Binder substitutions against ribulose-phosphate 3-epimerase

The binder covers a patch of helices, loops and strand residues on ribulose-phosphate 3-epimerase from Bacillota, where nonpolar side chains lie among charged groups and exposed backbone. All structures and outcomes here are computed predictions, and none has been checked by experiment.

Target sequence: MILCPSMMCADYARLKQEVQELEAAGADIFHCDVMDGCFVPNITMGLMDVKTVRAHTKAMVDVHLMIEHPADKVDWFLQAGADLIYIHPEAEPQVMKTLMYIRAQGKLAGLAINPDTSVSTIKELLPHCDYILIMSVFPGFAGQSFIQSIDAKIRELISRKQEYGYRIVLDGACSAEVIQRYHALGVDGFVLGTSALFQGEGSYADNIKRLRSLQ

Starting design, a 71-residue minibinder: SLWKTDRDTIEARRTAREVFRREGRDEDEFVELQATLNGQGKSNAEIRRRLRELAAPFPGEDRAILNRVLQ

This is the structural model for those sequences.
């Protein structure tokens, strides 16, 4: 089970300590949400935030680019220290070229898909993905409910994992019940937000240990 | 996945890119062949075999590096 803290949910008054505590707690991938206010109705982490996360951990760092025209900015985030970059096919038309470019730089290429995006529209992209991030909420804000109608899409992408060799991560409303259900079905990882991790009852270590026990 | 960990995948791709550049080849050839064979539903064993064949013309040092990557 791959547990990915949503770093936009961290306490930015103490970001260095947040990163160090999450790494000590056994977080697998530090998930950095970058929003431009154009692709989604929010502005969140920038290059300075990603560089700060990178500087204080040796763990994997991912960048989820919720921005228009991500191809123009991929190199900025690779240079900031991203190990994995997720791009949205809804954000520009030549996504395959950008996925191939990320892999050519020796990094991991991810495809993030909105709830509306069907597997049939991304079929040609699947061989070029190391990770698929399935949005179980609309991107932009925390605190949304899990969109139940994406269950069929999750199951279809699980059935194709062995053929294409990608891993699947869910992002949005990943409760203990969602994690237990979809990990048993073959989802590899989960983005952890406010209720699951950052404002949970215990320490980060207690919360991560509890979630791993659901296997 | 062809490698056990994400770290191994990154290191393998970086090493392959470096070797292909040194040999005057397209840096993308290694990952492109992997992606093509994944899309054809080939097993990891078949993909390793095909990537070793891609490396076979290289001088002994660079071929040995790529063969270690594919273990």
């Amino acid at each position: 089970m791959i547990l990915c803290p949503s770093m936009m949910c961290a306490d930015y008054a103490r970001l260095k300590q947040e990163v160090q505590e999450l790494e000590a707690a056994g977080a697998d991938i530090f998930h950095c949400d970058v929003m431009d206010g154009c692709f989604v109705p929010n502005i969140t982490m920038g290059l300075m935030d990603v560089k700060t996360v990178r500087a204080h951990t040796k763990a994997m760092v991912d960048v989820h680019l919720m921005i228009e025209h991500p191809a123009d900015k991929v190199d900025w985030f690779l240079q900031a220290g991203a190990d994995l970059i997720y791009i949205h096919p809804e954000a520009e038309p030549q996504v395959m070229k950008t996925l191939m470019y990320i892999r050519a730089q020796g990094k991991l290429a991810g495809l993030a898909i909105n709830p509306d995006t069907s597997v049939s529209t991304i079929k040609e992209l699947l061989p070029h993905c190391d990770y698929i991030l399935i949005m179980s909420v609309f991107p932009g804000f925390a605190g949304q409910s899990f969109i139940q109608s994406i269950d069929a899409k999750i199951r279809e992408l699980i059935s194709r994992k062995q053929e294409y060799g990608y891993r699947i991560v869910l992002d949005g409303a990943c409760s203990a019940e969602v994690i237990q259900r979809y990990h048993a079905l073959g989802v590899d990882g989960f983005v952890l937000g406010t209720s699951a991790l950052f404002q949970g009852e215990g320490s980060y270590a207690d919360n991560i240990k509890r979630l791993r026990s659901l296997q | 996945s062809l490698w056990k960990t994400d770290r191994d995948t990154i290191e393998a791709r970086r090493t392959a890119r470096e070797v292909f550049r040194r040999e005057g080849r397209d840096e993308d050839e290694f990952v492109e062949l992997q992606a093509t064979l994944n899309g054809q539903g080939k097993s990891n064993a078949e993909i390793r075999r095909r990537l070793r064949e891609l490396a076979a013309p290289f001088p002994g040092e660079d071929r040995a590096i790529l063969n270690r990557v594919l273990q």

The binder's first helix lies across target Met60, Leu108 and Asp130, while its second meets target Met100, Arg103 and Ala104. Each design is made from the best design so far and compared with it.

For predicted binding, is arginine 7 to tyrosine with glutamate 32 to phenylalanine an upgrade or a downgrade?

Result: A large downgrade. In the starting design, binder Arg7 on the first helix hydrogen bonds to the backbone of target Lys58, and binder Glu32 on the second rests against target Met100. With aromatic rings replacing both flexible, charged side chains, the binder has no reliable placement. Either substitution could be responsible.

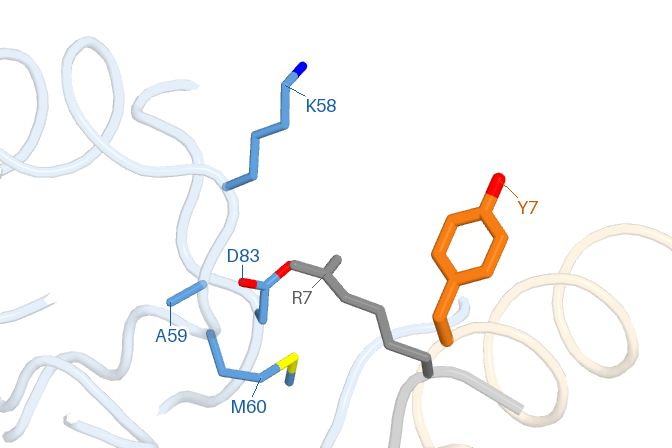
Arginine 7 to tyrosine, overlaid on the earlier pose near target Lys58, Met60 and Asp83, with the old side chain gray, the new one orange and target residues blue. Each close-up shows one of several predicted models, with close polar atoms joined by dashes; some don't hold up in repeat predictions, and the text doesn't count them.

Is glutamate 27 to proline predicted to be better, worse or a tie?

Result: Far better. Binder Glu27, in the second helix, has no steady target contact, and proline only grazes target Ala104. Binder Val31 gains packing against that alanine, while binder Arg17 loses its hydrogen bond to the alanine's backbone. Proline restricts the backbone and may settle the beginning of this helix in a useful position. Pro27 is carried forward.

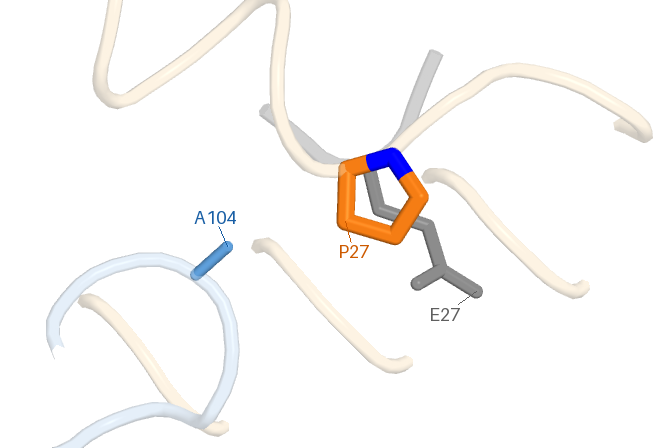
Glutamate 27 to proline, beside target Ala104.

Is any binding penalty expected from arginine 13 to tyrosine?

Result: Yes, a large one. Binder Arg13, on the first helix, forms a salt bridge with target Asp130, hydrogen bonds to the backbone of target Lys107 and lies against target Gly106 and the like-charged Arg103. The tyrosine variant cannot be placed with confidence, suggesting that in these surroundings a neutral ring does not make up for arginine's polar contacts.

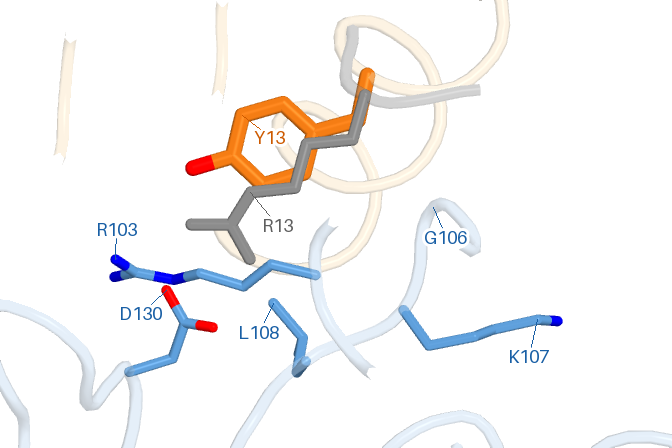
Arginine 13 to tyrosine, among target Arg103, Gly106, Lys107 and Asp130.

Does arginine 14 to asparagine upgrade or downgrade modelled binding?

Result: A downgrade. Binder Arg14, on the first helix, only brushes target Gly106, whereas asparagine packs against it. Hydrogen bonds appear from the binder's Lys4 backbone to target Arg167 and from binder Arg17 to the target's Ala104 backbone. However, binder Val31 and Ala35 lose their packing on target Ala104 and Pro127, respectively, which may outweigh those gains.

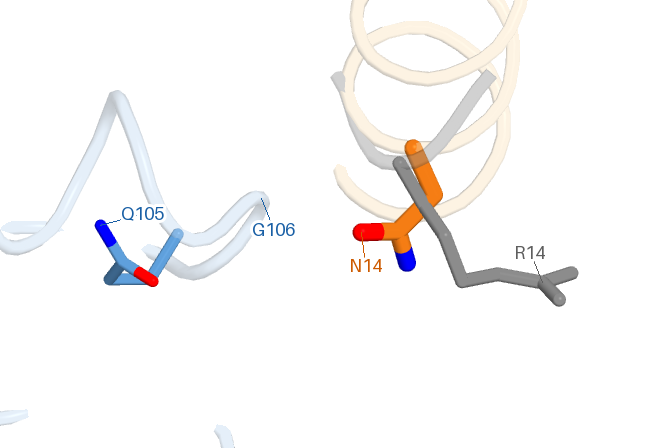
Arginine 14 to asparagine, beside target Gln105 and Gly106.

Which prediction fits arginine 14 to valine: better, worse or tie?

Result: Far worse. The binder adopts a different pose, with position 14 leaving target Gly106 to sit against target Ile2. Arginine's slight contact does not explain so large a loss. A nonpolar side chain here may encourage another arrangement on the target.

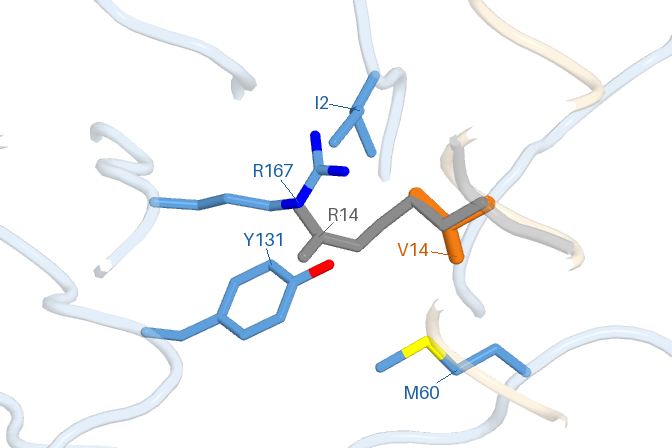
Arginine 14 to valine, with the old binder overlaid on the new pose near target Ile2, Met60, Tyr131 and Arg167.

Is there a computed binding penalty from serine 1 to glutamine with arginine 13 to aspartate?

Result: Yes, a heavy one. No dependable pose emerges. Binder Ser1, at the chain's tip, has only a glancing contact with target Gly165 to lose. Aspartate at binder position 13 would replace the salt bridge to target Asp130 with repulsion, a plausible cause, although the two substitutions are not separated.

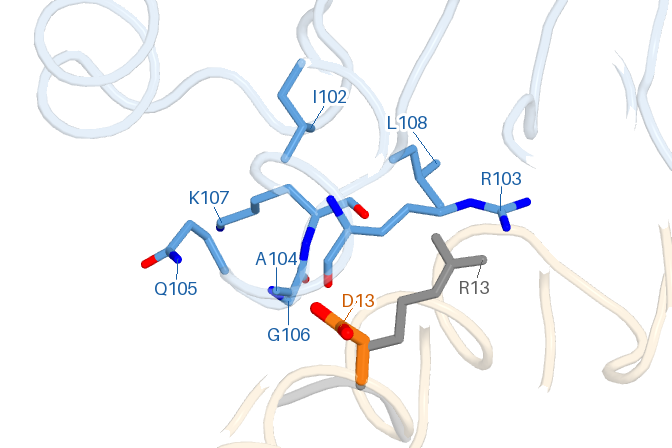
Arginine 13 to aspartate, overlaid on the earlier pose near target Arg103, Gly106 and Lys107.

For predicted binding, is arginine 14 to leucine an upgrade or a downgrade?

Result: A large downgrade. Binder position 14 moves from target Gly106 to skim target Ile2, Asp28, Ile29, Met60, Tyr131 and Arg167, and binder Arg7 loses its packing against target Met60. Leucine suits helices well, so helix preference alone is unlikely to explain the losses at this position. As with valine, a nonpolar replacement accompanies a shifted binder.

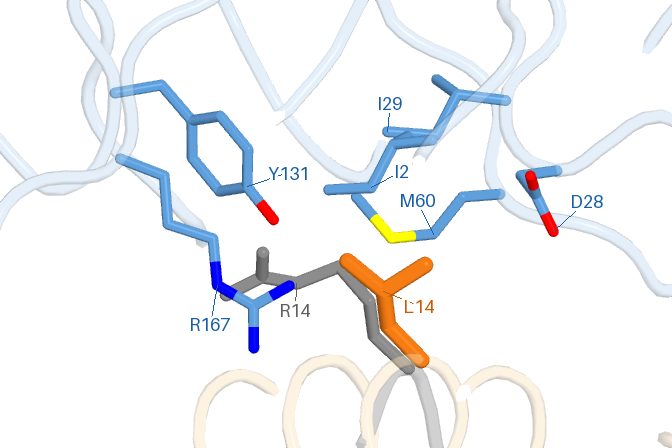
Arginine 14 to leucine, with the old binder overlaid on the new pose near target Ile2, Met60, Tyr131 and Arg167.

Is aspartate 28 to glutamate with glycine 39 to lysine modelled as better, worse or a tie?

Result: Far worse. On the second helix, binder Asp28 lightly touches target Ala104, and binder Gly39 grazes target Pro127 and Tyr164. Both substitutions add bulk, and the binder's placement becomes uncertain. Crowding is possible, but cannot be assigned to either position.

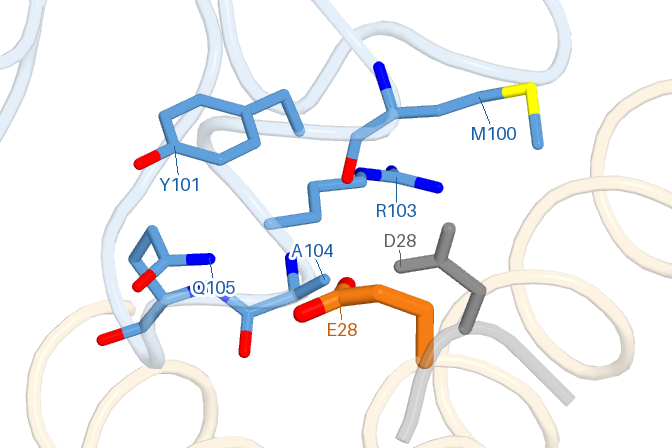
Aspartate 28 to glutamate, overlaid on the earlier pose near target Met100, Arg103 and Ala104.

Is any binding penalty predicted from asparagine 38 to valine?

Result: None; it is a bonus. Binder Asn38, on the second helix, hydrogen bonds to the backbone of target Tyr164. Valine gives up that bond and nestles against target Pro127 and Tyr164. Their rings probably suit a compact nonpolar group, which costs less to remove from water than an amide. Val38 joins Pro27 in the best design so far.

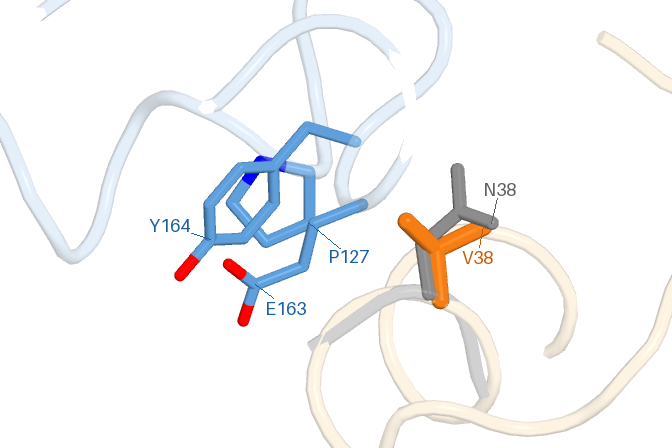
Asparagine 38 to valine, beside target Pro127, Glu163 and Tyr164.

Does lysine 4 to glutamate with arginine 7 to proline upgrade or downgrade computed binding?

Result: A steep downgrade. Binder Lys4, in a loop, just reaches target Arg167, while binder Arg7 bonds to the target's Lys58 backbone and leans on target Met60. The variant has no convincing pose. Proline cannot donate that hydrogen bond and may distort the first helix, though the charge reversal at position 4 could also contribute.

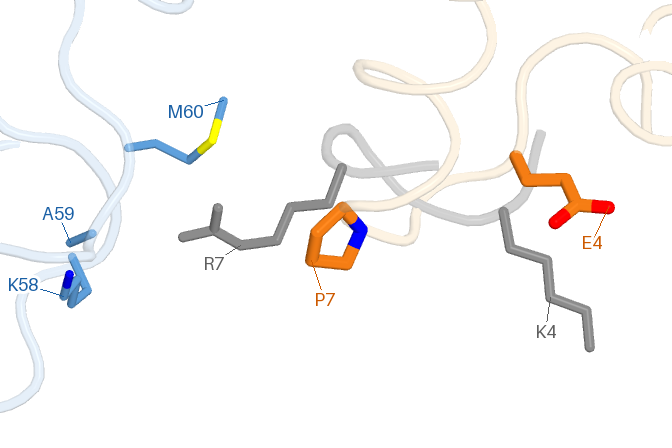
Arginine 7 to proline and lysine 4 to glutamate, overlaid on the earlier pose near target Lys58, Ala59 and Met60.

Which prediction fits glutamate 32 to methionine with alanine 35 to serine: better, worse or tie?

Result: Far worse. Both second-helix positions change partners. Binder residue 32 moves from target Met100 to Ala104, and binder residue 35 leaves target Pro127 and His128 for Met100. This suggests a displaced helix, for which a new hydrogen bond from the binder's Lys4 backbone to target Arg167 does not compensate. Neither substitution can be singled out.

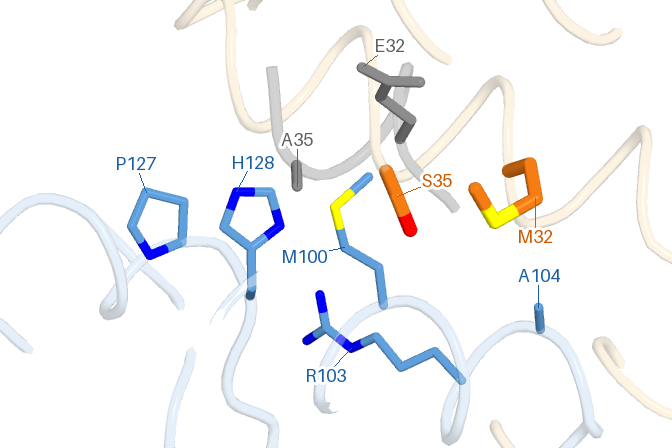
Alanine 35 to serine and glutamate 32 to methionine, with target Met100, Ala104, Pro127 and His128.

Does arginine 13 to glutamate carry a predicted binding penalty?

Result: Yes, a large one. Glutamate cannot reproduce binder Arg13's salt bridge to target Asp130, and no trustworthy pose remains. An acid might seem a good match for nearby target Arg103, but repulsion from Asp130 probably matters more, consistent with the aspartate design.

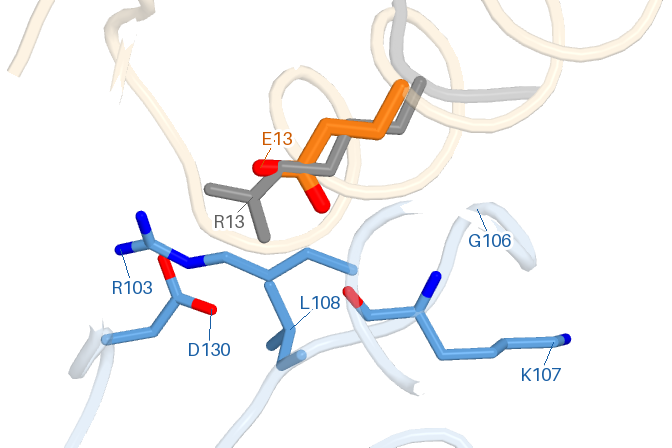
Arginine 13 to glutamate, overlaid on the earlier pose near target Arg103, Lys107 and Asp130.

For modelled binding, is alanine 35 to asparagine an upgrade or a downgrade?

Result: A large downgrade. Binder Ala35 fits against target Pro127 and His128, whereas asparagine lies against target Met100 and bonds to its backbone. Binder Lys4, Arg17 and Asp28 gain contacts, but binder Arg17, Glu32 and Val38 lose contacts with target Gln105, Met100 and Tyr164, respectively. Serine also ends up at Met100, so alanine's site seems to need something small and nonpolar.

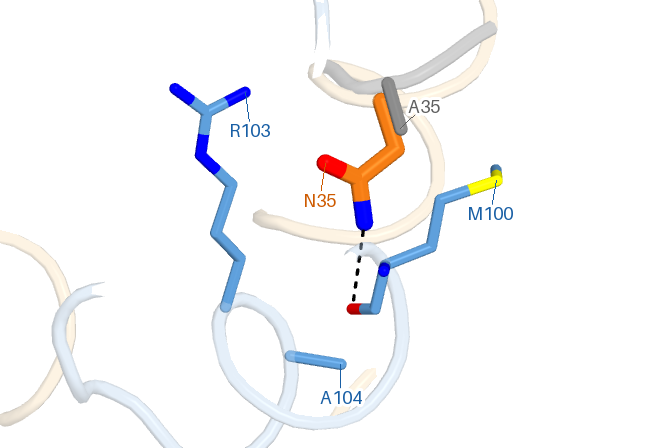
Alanine 35 to asparagine, with the old binder overlaid on the new pose near target Met100, Arg103 and Ala104.

Is arginine 13 to tyrosine with arginine 17 to glycine predicted to be better, worse or a tie?

Result: Better. Binder Tyr13 hydrogen bonds to target Arg103 and Asp130 and packs against both and against target Gly106, without placing a positive charge beside Arg103. One helical turn along, binder Gly17 gives up arginine's bond and packing with target Gln105 and only brushes target Ala104. Binder Arg21 gains a bond to that alanine's backbone, while binder Ile10 loses its packing on target Asp83.

The earlier tyrosine design, which fares badly, has Arg17 and Asn38, so tyrosine's value appears to depend on its surroundings. Glycine may make room for the ring, but no design isolates that effect. Both substitutions are carried forward.

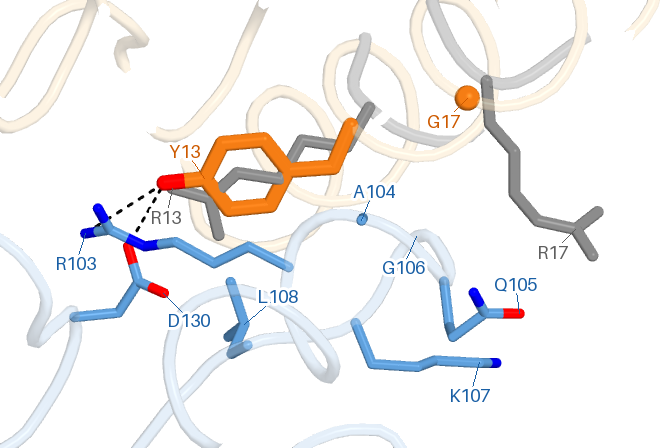
Arginine 13 to tyrosine and arginine 17 to glycine, with target Arg103, Ala104, Gln105 and Asp130.

Is any binding penalty expected from glycine 60 to proline?

Result: None, and no bonus either. Binder position 60 lies in the fourth helix, where neither residue makes steady contact with the target. Stiffening the backbone there appears to matter little, and Gly60 stays.

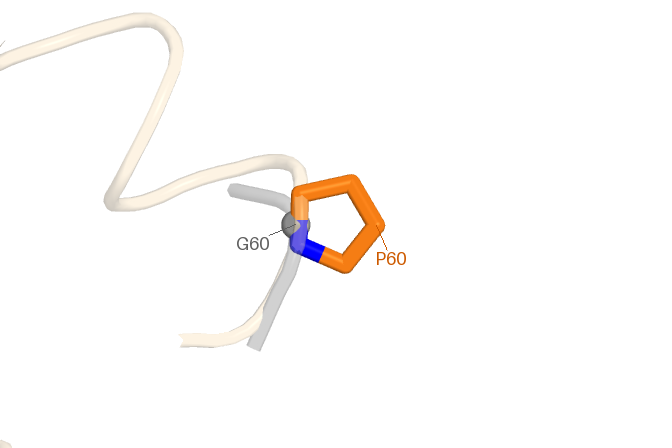
Glycine 60 to proline, with no target residue near enough to draw.

Does arginine 14 to threonine with proline 27 to tyrosine upgrade or downgrade predicted binding?

Result: A large downgrade. In the best design so far, binder Arg14 grazes target Gly106 and binder Pro27 sits against target Ala104. Replacing both leaves the binder without a reliable pose. The earlier designs favor arginine at 14 and proline at 27, so either loss could account for this.

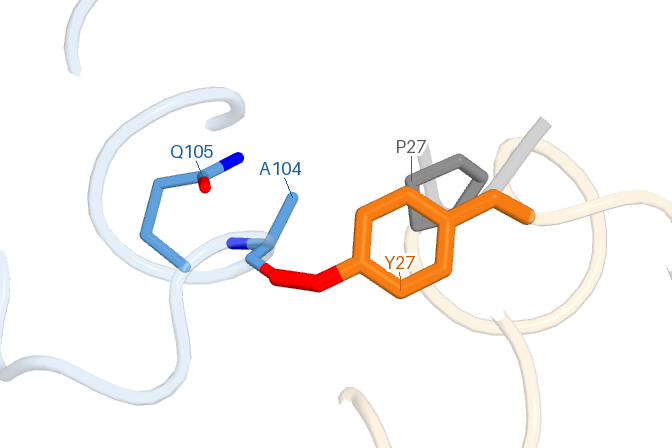
Proline 27 to tyrosine, beside target Ala104 and Gln105.

The best design overall combines arginine 13 to tyrosine, arginine 17 to glycine, glutamate 27 to proline and asparagine 38 to valine. It is predicted to be far better than the start, with a confidently modelled interface.

Final sequence: SLWKTDRDTIEAYRTAGEVFRREGRDPDEFVELQATLVGQGKSNAEIRRRLRELAAPFPGEDRAILNRVLQ

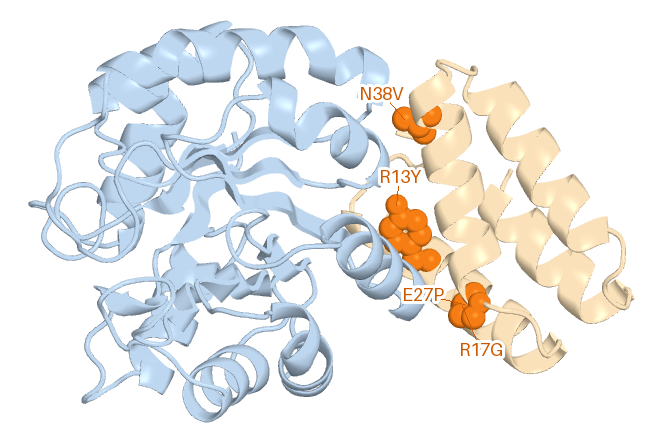
The whole final complex, with the target pale blue, the binder pale orange and side chains that differ from the start as orange spheres.

On the first helix, the predictions favor nonpolar packing flanked by polar contacts. Binder Thr9 and Ile10 cover target Leu108, with Ile10 also on target Met60, while binder Asp6 bonds to target Tyr131 and pairs with target Arg167; these three positions are never varied. Binder Arg7 and Arg21 use their long side chains to reach the target backbone at Lys58 and Ala104. Position 13 favors a hydrogen bond donor for target Asp130, either arginine or, in the design with Gly17 and Val38, tyrosine.

On the second helix, the predictions favor compact nonpolar side chains: binder Pro27 and Val31 at target Ala104, binder Ala35 at target Pro127 and His128, and binder Val38 at target Pro127 and Tyr164. Binder Asp28 and Glu32 add packing against target Met100. The predictions argue against an acid at binder position 13, a larger polar residue at 35, and replacing binder Arg14, even though it scarcely touches the target.